The target is a type II toxin-antitoxin system RelE/ParE family toxin from Algoriphagus.

Target sequence: MKVVITKQALESLKDTLDFYIKEVGIPKVTVRKIKSNLLASCKKLSSEPFLGQEEPMLSFLNLGHRRIIEGNFKIVYRVVENQVIVTDFFDTRRNPSKTKV

Starting nanobody binder, numbered sequentially along the chain: QVQLQESGGGLVQAGGSLRLSCAASGNISINAVTGWYRQAPGKEREFVAGIRSSTITAYADSVKGRFTISRDNAKNTVYLQMNSLKPEDTAVYYCAVFLHPFPPSESGSAYWGQGTQVTVSS

Modelled complex:
């Protein structure tokens, strides 16, 4: 099954990783590793699109949101029209003020 | 763009009532979905109540029969009437507005207010 990462999900991830570098002071090599691990976890969904559980925060929307956990992140996705659509990368330690759905 | 303002929080004795308001500014579609969420210290943010359409509502099991969500479209405001409050209801309450994904290959938008504190004393 094809995995598509939305531009909004990529922007969300970039914002968080930029915050890690600029404000937290995490080394760039460590941040690149975090990104690589997240993308590798997304790739697993191509063969296991229902690996993630339903996302409790979003189940009310009735839009089929699921999640998998990688490190401190939730990878939020939907299965739509025979595709995996990754809608957000959410750092579970941060305020969800910019969650994507 | 949508901006949300919660109000109506405060300190109340157990068994009391509060009504929270979520006023939205900007152009909100009739298809917008609004939810109330809460977060207690040291806990994850959890769903409380939501309104998906003019008549479709949902509630967390812990608040069913005590809380009522409603919408006033003329005022662009969603309310959460909270009755029979318990100390366990103590949390920061957030409203959120969700816009449907379009096209399906994109993310939908979610907008959050800054929260209003509800404290229920025993």
């Amino acid at each position: 099954m094809k995995v598509v990462i939305t531009k909004q999900a990529l922007e969300s991830l970039k914002d968080t990783l930029d915050f890690y570098i600029k404000e937290v002071g995490i080394p760039k090599v460590t941040v690149r590793k975090i990104k690589s691990n997240l993308l590798a976890s997304c790739k697993k969904l191509s063969s296991e699109p229902f690996l993630g559980q339903e996302e409790p925060m979003l189940s009310f929307l009735n839009l089929g949101h699921r999640r998998i956990i990688e490190g401190n992140f939730k990878i939020v996705y939907r299965v739509v029209e025979n595709q995996v659509i990754v809608t957000d990368f959410f750092d579970t330690r941060r305020n969800p003020s910019k969650t994507k759905v | 763009q949508v901006q949300l303002q919660e109000s109506g929080g405060g300190l109340v004795q157990a068994g009391g009532s509060l009504r929270l308001s979520c006023a939205a500014s900007g152009n909100i579609s009739i298809n917008a979905v609004t939810g109330w969420y809460r977060q207690a210290p040291g806990k994850e943010r959890e769903f409380v109540a939501g309104i998906r359409s003019s008549t479709i509502t949902a509630y967390a099991d812990s608040v069913k029969g005590r809380f009522t969500i409603s919408r006033d479209n003329a005022k662009n405001t969603v309310y959460l009437q909270m009755n029979s409050l318990k100390p366990e209801d103590t949390a920061v309450y957030y409203c959120a507005v969700f816009l449907h994904p379009f096209p399906p290959s994109e993310s939908g938008s979610a907008y959050w207010g800054q929260g209003t504190q509800v404290t229920v004393s025993s």

All structures and outcomes here come from computer predictions of the binding interface, not from measurements.

## Variant 1: Gly108→Tyr

Gly108, in the binder's CDR3 loop, formed a backbone-to-backbone hydrogen bond with the target's Val101. It was changed to tyrosine, and what followed was a large impairment of predicted binding. The nanobody could no longer be placed confidently on the target. Such a close approach between backbones may leave little room for a side chain.

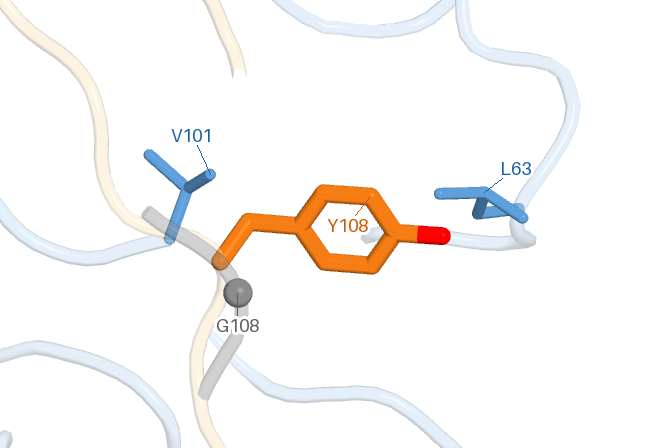
Gly108→Tyr, with the old side chain in gray, the new one in orange, and target residues Leu63 and Val101 in blue. Here and below, any dashes link polar atoms that lie close in one sampled model; the text goes by what most predictions agree on, which may be fewer bonds.

## Variant 2: Arg52→Thr

Arg52, in CDR2, lay against the target's Phe60 and Leu61. Replacing it with threonine left the modelled hold far looser than the starting design's, with no dependable binding position. Arginine's long hydrocarbon stem can cover hydrophobic residues, and threonine probably lacked the reach.

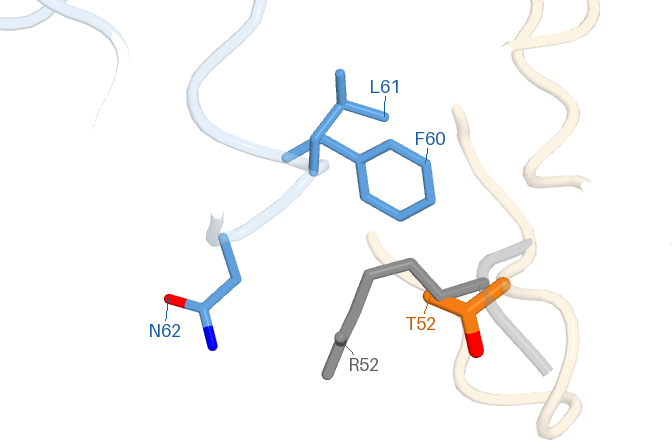
Arg52→Thr, overlaid on the earlier design's pose, with target residues Phe60, Leu61 and Asn62.

## Variant 3: Ser107→Arg

Ser107 in CDR3 hydrogen-bonded to the target's Thr6 and the backbone of Thr87, while nestling against Gln8 and Thr87. Arginine here was predicted to reduce affinity sharply, and no convincing complex emerged. The site seemed to suit a small hydroxyl group whose short-range bonds a long side chain could not reproduce.

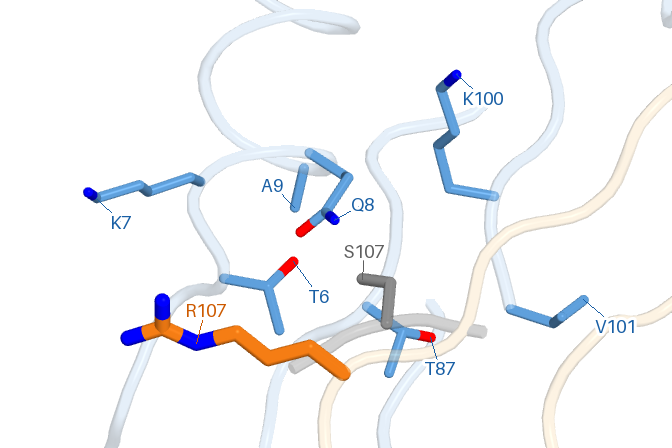
Ser107→Arg among target residues including Thr6, Gln8 and Thr87.

## Variant 4: Ile51→Lys and Ala58→Ile

In CDR2, Ile51 only grazed the target's Phe60, while Ala58 rested against it. According to the prediction, lysine at 51 with isoleucine at 58 made the binder no better or worse at holding the target, so the starting design stayed.

Both new residues met Phe60 much as the old ones had, which may explain the tie. Elsewhere, the binder's Phe98 and Trp112 lost their packing against target residues Leu58 and Met57, respectively.

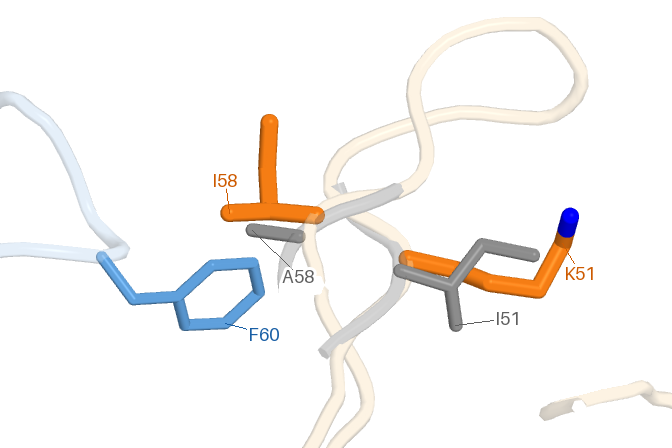
Ala58→Ile and Ile51→Lys with the target's Phe60.

## Variant 5: Ser105→Pro and Ala110→Tyr

These CDR3 residues made only light contact with the target, Ser105 at Thr6 and Ile85, and Ala110 at Ser97, Thr99 and Val101. With proline and tyrosine in their places, computed affinity was far lower than for the best design so far. The binder's placement became uncertain. Proline may have strained the loop, or tyrosine may have crowded the target's C-terminal strand.

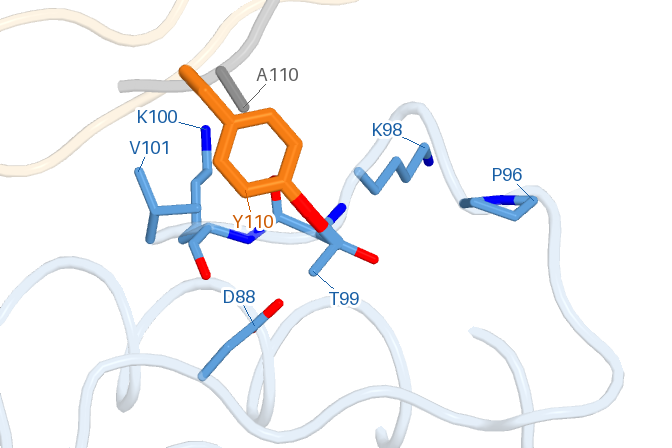
Ala110→Tyr with target residues including Lys98, Thr99 and Val101.

## Variant 6: Ser105→Pro and Glu106→Asp

The same proline replacement was paired with aspartate in place of Glu106, which skimmed the target's Thr6 and Gln8. The result was severely impaired binding in the prediction, with no reliable pose. Proline's presence in both this variant and the previous one made backbone restriction a suspect, but it had not been tested alone.

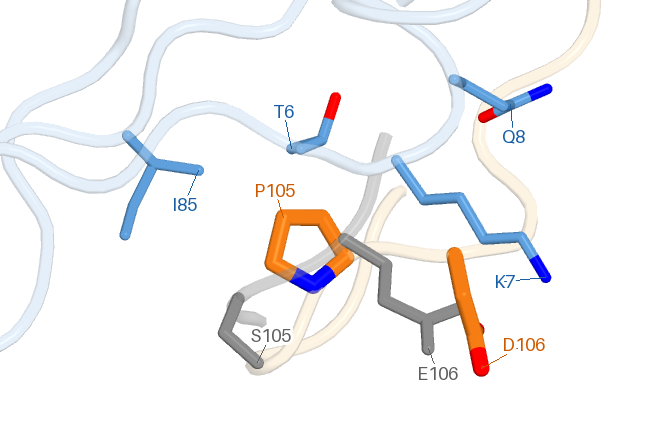
Ser105→Pro and Glu106→Asp with target residues Thr6, Lys7, Gln8 and Ile85.

## Variant 7: Glu106→Gln

Glu106, at the fringe of the target's Thr6 and Gln8, became glutamine, which is similar in size but uncharged. This left the predicted hold tighter, and the variant became the best design so far, with Gln106 carried forward.

Glutamine touched the same residues just as lightly, so the contacts did not explain the gain. Removing a negative charge may have made it easier for the loop to shed water on approaching the target.

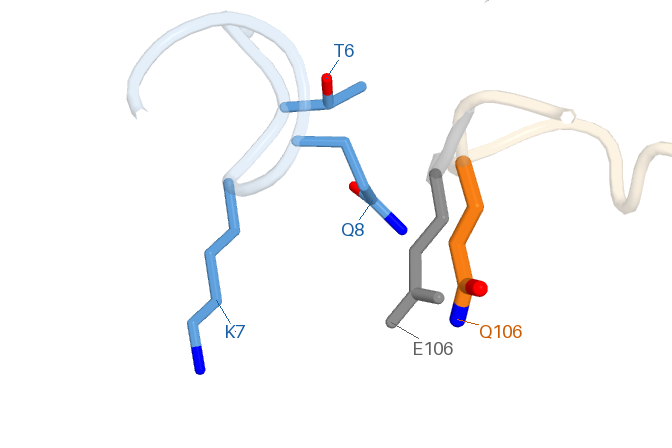
Glu106→Gln with target residues Thr6, Lys7 and Gln8.

## Variant 8: Ser107→Glu

In the Gln106 design, Ser107 retained its hydrogen bonds to the target's Thr6 and Thr87 backbone. Glutamate here was a strongly affinity-reducing change in the model, which found no trustworthy arrangement of the proteins. Since positive arginine had also fared badly, size and the loss of the hydroxyl were likelier causes than the sign of the charge.

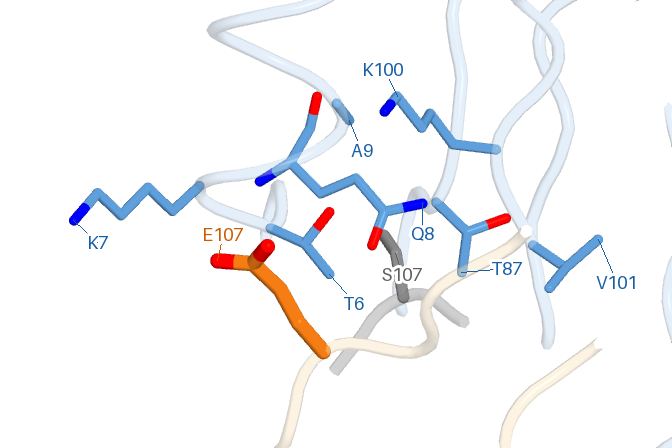
Ser107→Glu among target residues including Thr6, Gln8 and Thr87.

## Variant 9: Gly35→Arg

Gly35 in CDR1 brushed the target's Phe60. The prediction was that arginine here made the binder much worse at holding the target, and it gave no clear docking position. Glycine's lack of a side chain may have left space for the phenyl ring that arginine then filled.

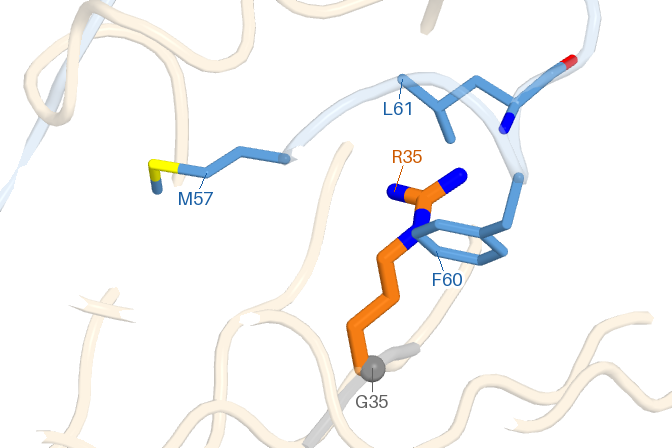
Gly35→Arg, overlaid on the earlier design's pose, with target residues Met57, Phe60 and Leu61.

## Variant 10: Gly35→Asp and Pro103→Leu

Gly35, beside the target's Phe60, became aspartate, while Pro103, a CDR3 residue with no consistent target contact, became leucine. Expected affinity fell far below that of the best design so far, and the complex was poorly defined. A charge next to the hydrophobic ring was a plausible cause, though losing proline could also have loosened CDR3.

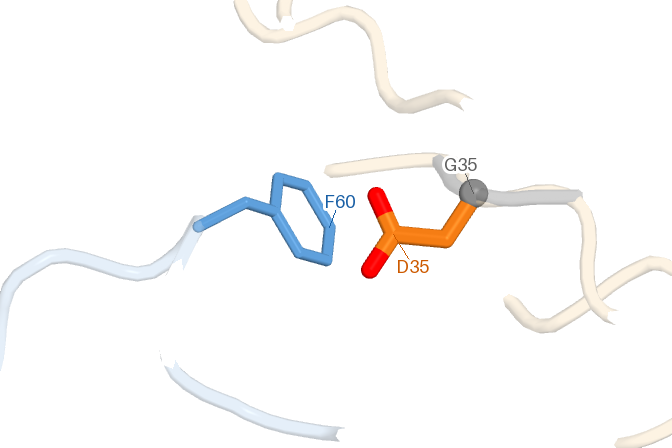
Gly35→Asp, overlaid on the earlier design's pose, with the target's Phe60.

## Variant 11: Val33→Trp

Val33 in CDR1 sat against the target's Phe60 and Leu61. It was changed to tryptophan, and predicted binding was impaired.

Trp33 still packed against both residues, and the binder's Gln106 even gained a hydrogen bond to the target's Gln8. The contacts therefore did not account for the decline, although the bulky ring may have fitted less comfortably than compact valine.

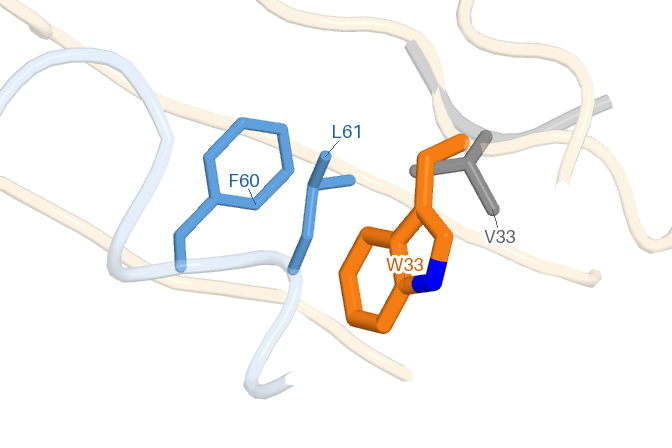
Val33→Trp with target residues Phe60 and Leu61.

## Variant 12: Gly108→Arg

Arginine replaced Gly108, whose backbone was bonded to that of the target's Val101. This left the computed grip far looser than in the best design so far, without a credible bound pose. A flexible side chain had now fared as poorly as an aromatic one, suggesting a need for glycine's small size or unusual backbone freedom.

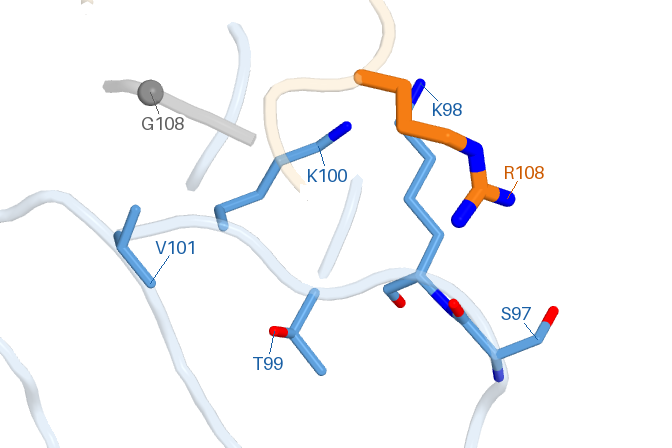
Gly108→Arg, overlaid on the earlier design's pose, with target residues Ser97 through Val101.

## Variant 13: Arg52→Ser and Phe98→Ala

In the best design so far, Arg52 hydrogen-bonded to the backbone of the target's Leu61, and Phe98 in CDR3 pressed against target residues Phe60, Leu61 and Val101. Shortening them to serine and alanine greatly reduced predicted affinity and left the binding mode unresolved. Lost polar reach and lost hydrophobic cover could each have contributed.

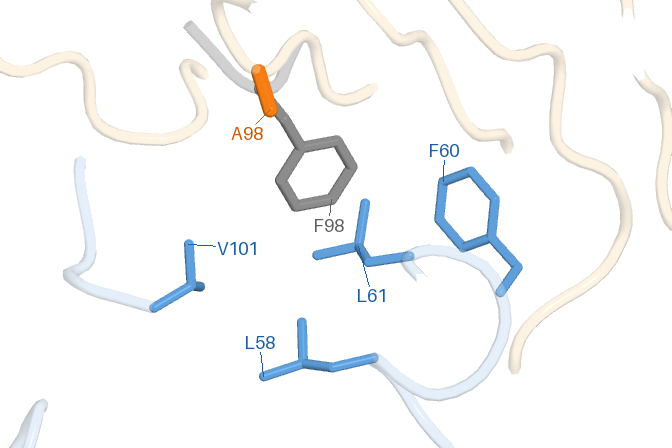
Phe98→Ala, overlaid on the earlier design's pose, with target residues Leu58, Phe60, Leu61 and Val101.

## Variant 14: Pro104→Thr and Ser107→Lys

The backbone of Pro104 in CDR3 hydrogen-bonded to the target's Arg78, and Ser107 to its Thr6 and Thr87. According to the model, threonine at 104 with lysine at 107 made the binder far worse at holding on. No pose could be assigned with confidence. This fitted the apparent intolerance of long side chains at 107, though removing proline may have mattered too.

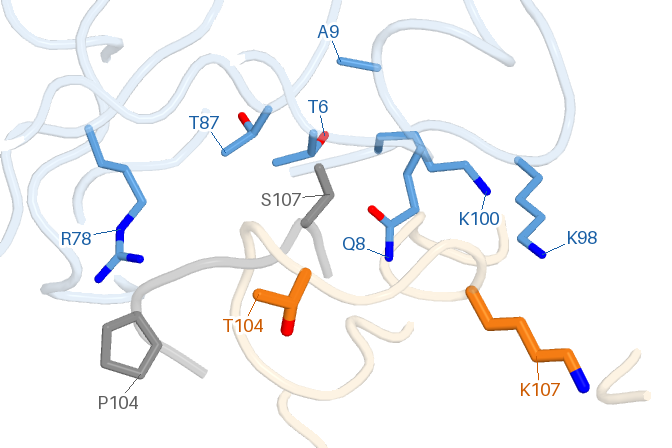
Ser107→Lys and Pro104→Thr, overlaid on the earlier design's pose, with target residues including Thr6, Gln8, Arg78 and Thr87.

## Variant 15: Ser105→Gly and Gly108→Pro

Ser105, lightly touching the target's Thr6 and Ile85, became glycine, and Gly108, the backbone partner of its Val101, became proline. Predicted affinity was much lower, and the binder's position was in doubt. Proline has no backbone amide hydrogen and cannot adopt many of glycine's conformations, so it may have broken the pairing. Extra flexibility at 105 could not be ruled out as a cause.

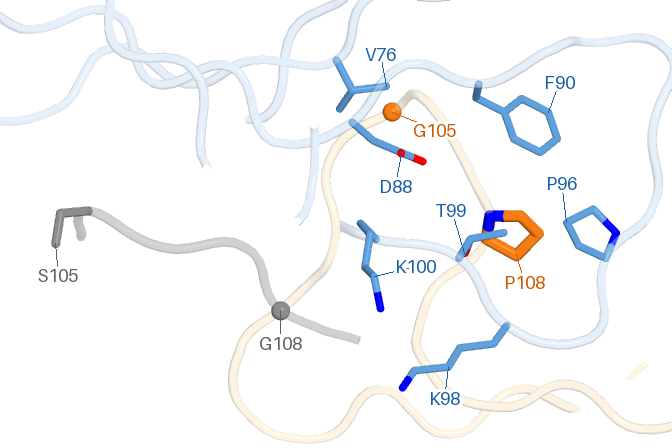
Gly108→Pro and Ser105→Gly, overlaid on the earlier design's pose, with target residues including Lys98, Thr99 and Lys100.

## Variant 16: Phe98→Gly and Ser109→Asn

The binder's Phe98 leaned on target residues Phe60, Leu61 and Val101, while Ser109 skirted the target strand from Lys98 to Val101. Changing them to glycine and asparagine brought a large loss of modelled binding, with no well-defined complex. Both variants lacking Phe98 had now fared badly, hinting that its ring mattered, although each carried another replacement.

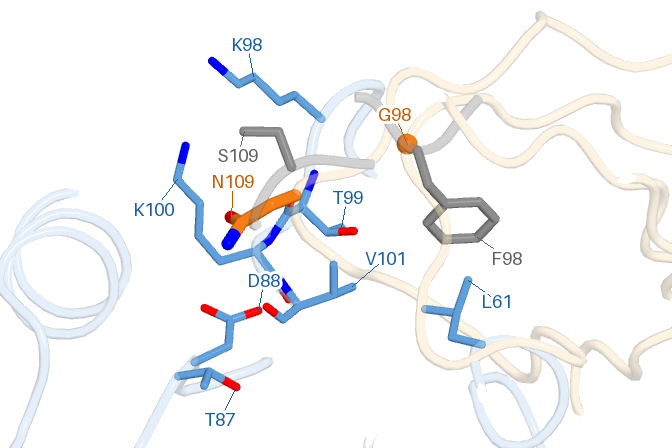
Ser109→Asn and Phe98→Gly, overlaid on the earlier design's pose, with target residues including Leu61 and Lys98 through Val101.

## Variant 17: Gly50→Tyr

Gly50 in CDR2 made glancing contact with the target's Phe60. Tyrosine here left the expected hold far looser than in the best design so far, and no reliable placement was found. Aromatic rings often pack well together, but this one probably took up space that Phe60 needed.

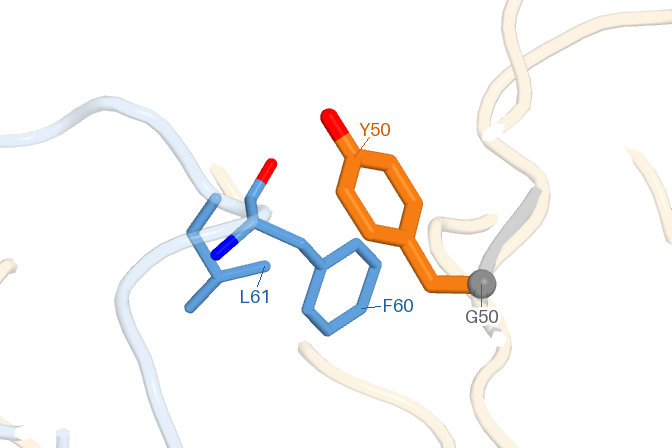
Gly50→Tyr, overlaid on the earlier design's pose, with target residues Phe60 and Leu61.

## Variant 18: Ala58→Ile and Ser105→Arg

In the best design so far, Ala58 only brushed the target's Phe60, and Ser105 its Thr6 and Ile85. With isoleucine at 58 and arginine at 105, predicted affinity was higher, and both replacements were kept.

Ile58 remained at the edge of Phe60, while Arg105 hydrogen-bonded to the target's Gln83. The binder's Arg52 gained packing against the target's Leu61 and a hydrogen bond to its Phe60 backbone. Ser109 also gained a hydrogen bond to the target's Lys100, while Pro104 lost its bond to the target's Arg78.

Arginine's reach to a new polar partner was a plausible explanation, especially as Ile58 had earlier been part of a neutral pair. Neither replacement was tested alone, however, so the gain belonged to the combination.

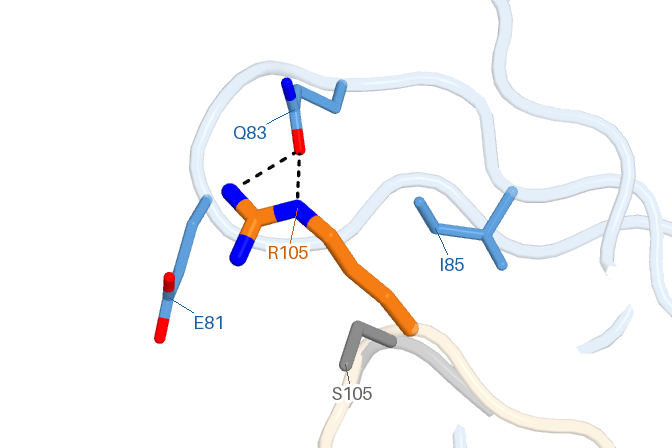
Ser105→Arg with target residues Glu81, Gln83 and Ile85.

## The final design

The best design overall carried Ala58→Ile, Ser105→Arg and Glu106→Gln. Its predicted binding was far better than the starting design's, though confidence in the modelled interface was moderate.

Final sequence: QVQLQESGGGLVQAGGSLRLSCAASGNISINAVTGWYRQAPGKEREFVAGIRSSTITIYADSVKGRFTISRDNAKNTVYLQMNSLKPEDTAVYYCAVFLHPFPPRQSGSAYWGQGTQVTVSS

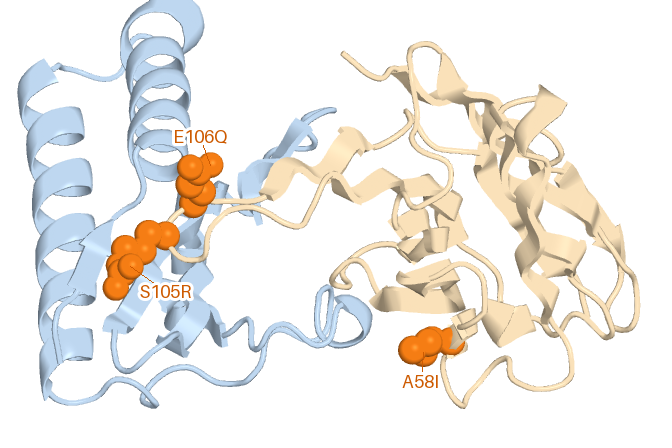
The final complex, with the target in pale blue, the binder in pale orange, and side chains that differ from the start as orange spheres.

## What this target wants from a binder

The predictions favored a hydrophobic cradle around the target's Met57, Leu58, Phe60 and Leu61. The binder built it from compact Val33, aromatic Tyr37, Phe47, Phe98 and Trp112, and long Arg52, with glycines at 35 and 50 apparently leaving room for Phe60. In the final model, the binder's His100 also covered the target's Leu63, while framework residues Glu44 and Arg45 added a salt bridge to its Arg67 and a hydrogen bond to its Asn95, respectively.

They also favored a close-fitting, hydrogen-bonded CDR3: small Ser107 against the target's Thr6 and Thr87, and the stretch from Gly108 to framework Trp112 running along target residues Ser97 to Val101. The gains came at the margins, from neutral glutamine at 106 and from arginine at 105 together with isoleucine at 58.

The predictions argued against long or bulky side chains at binder positions 35, 50, 107 and 108, tryptophan at 33, and shortening Arg52. Proline at 105 and removal of Phe98's ring also looked worth avoiding, though that evidence came only from paired replacements.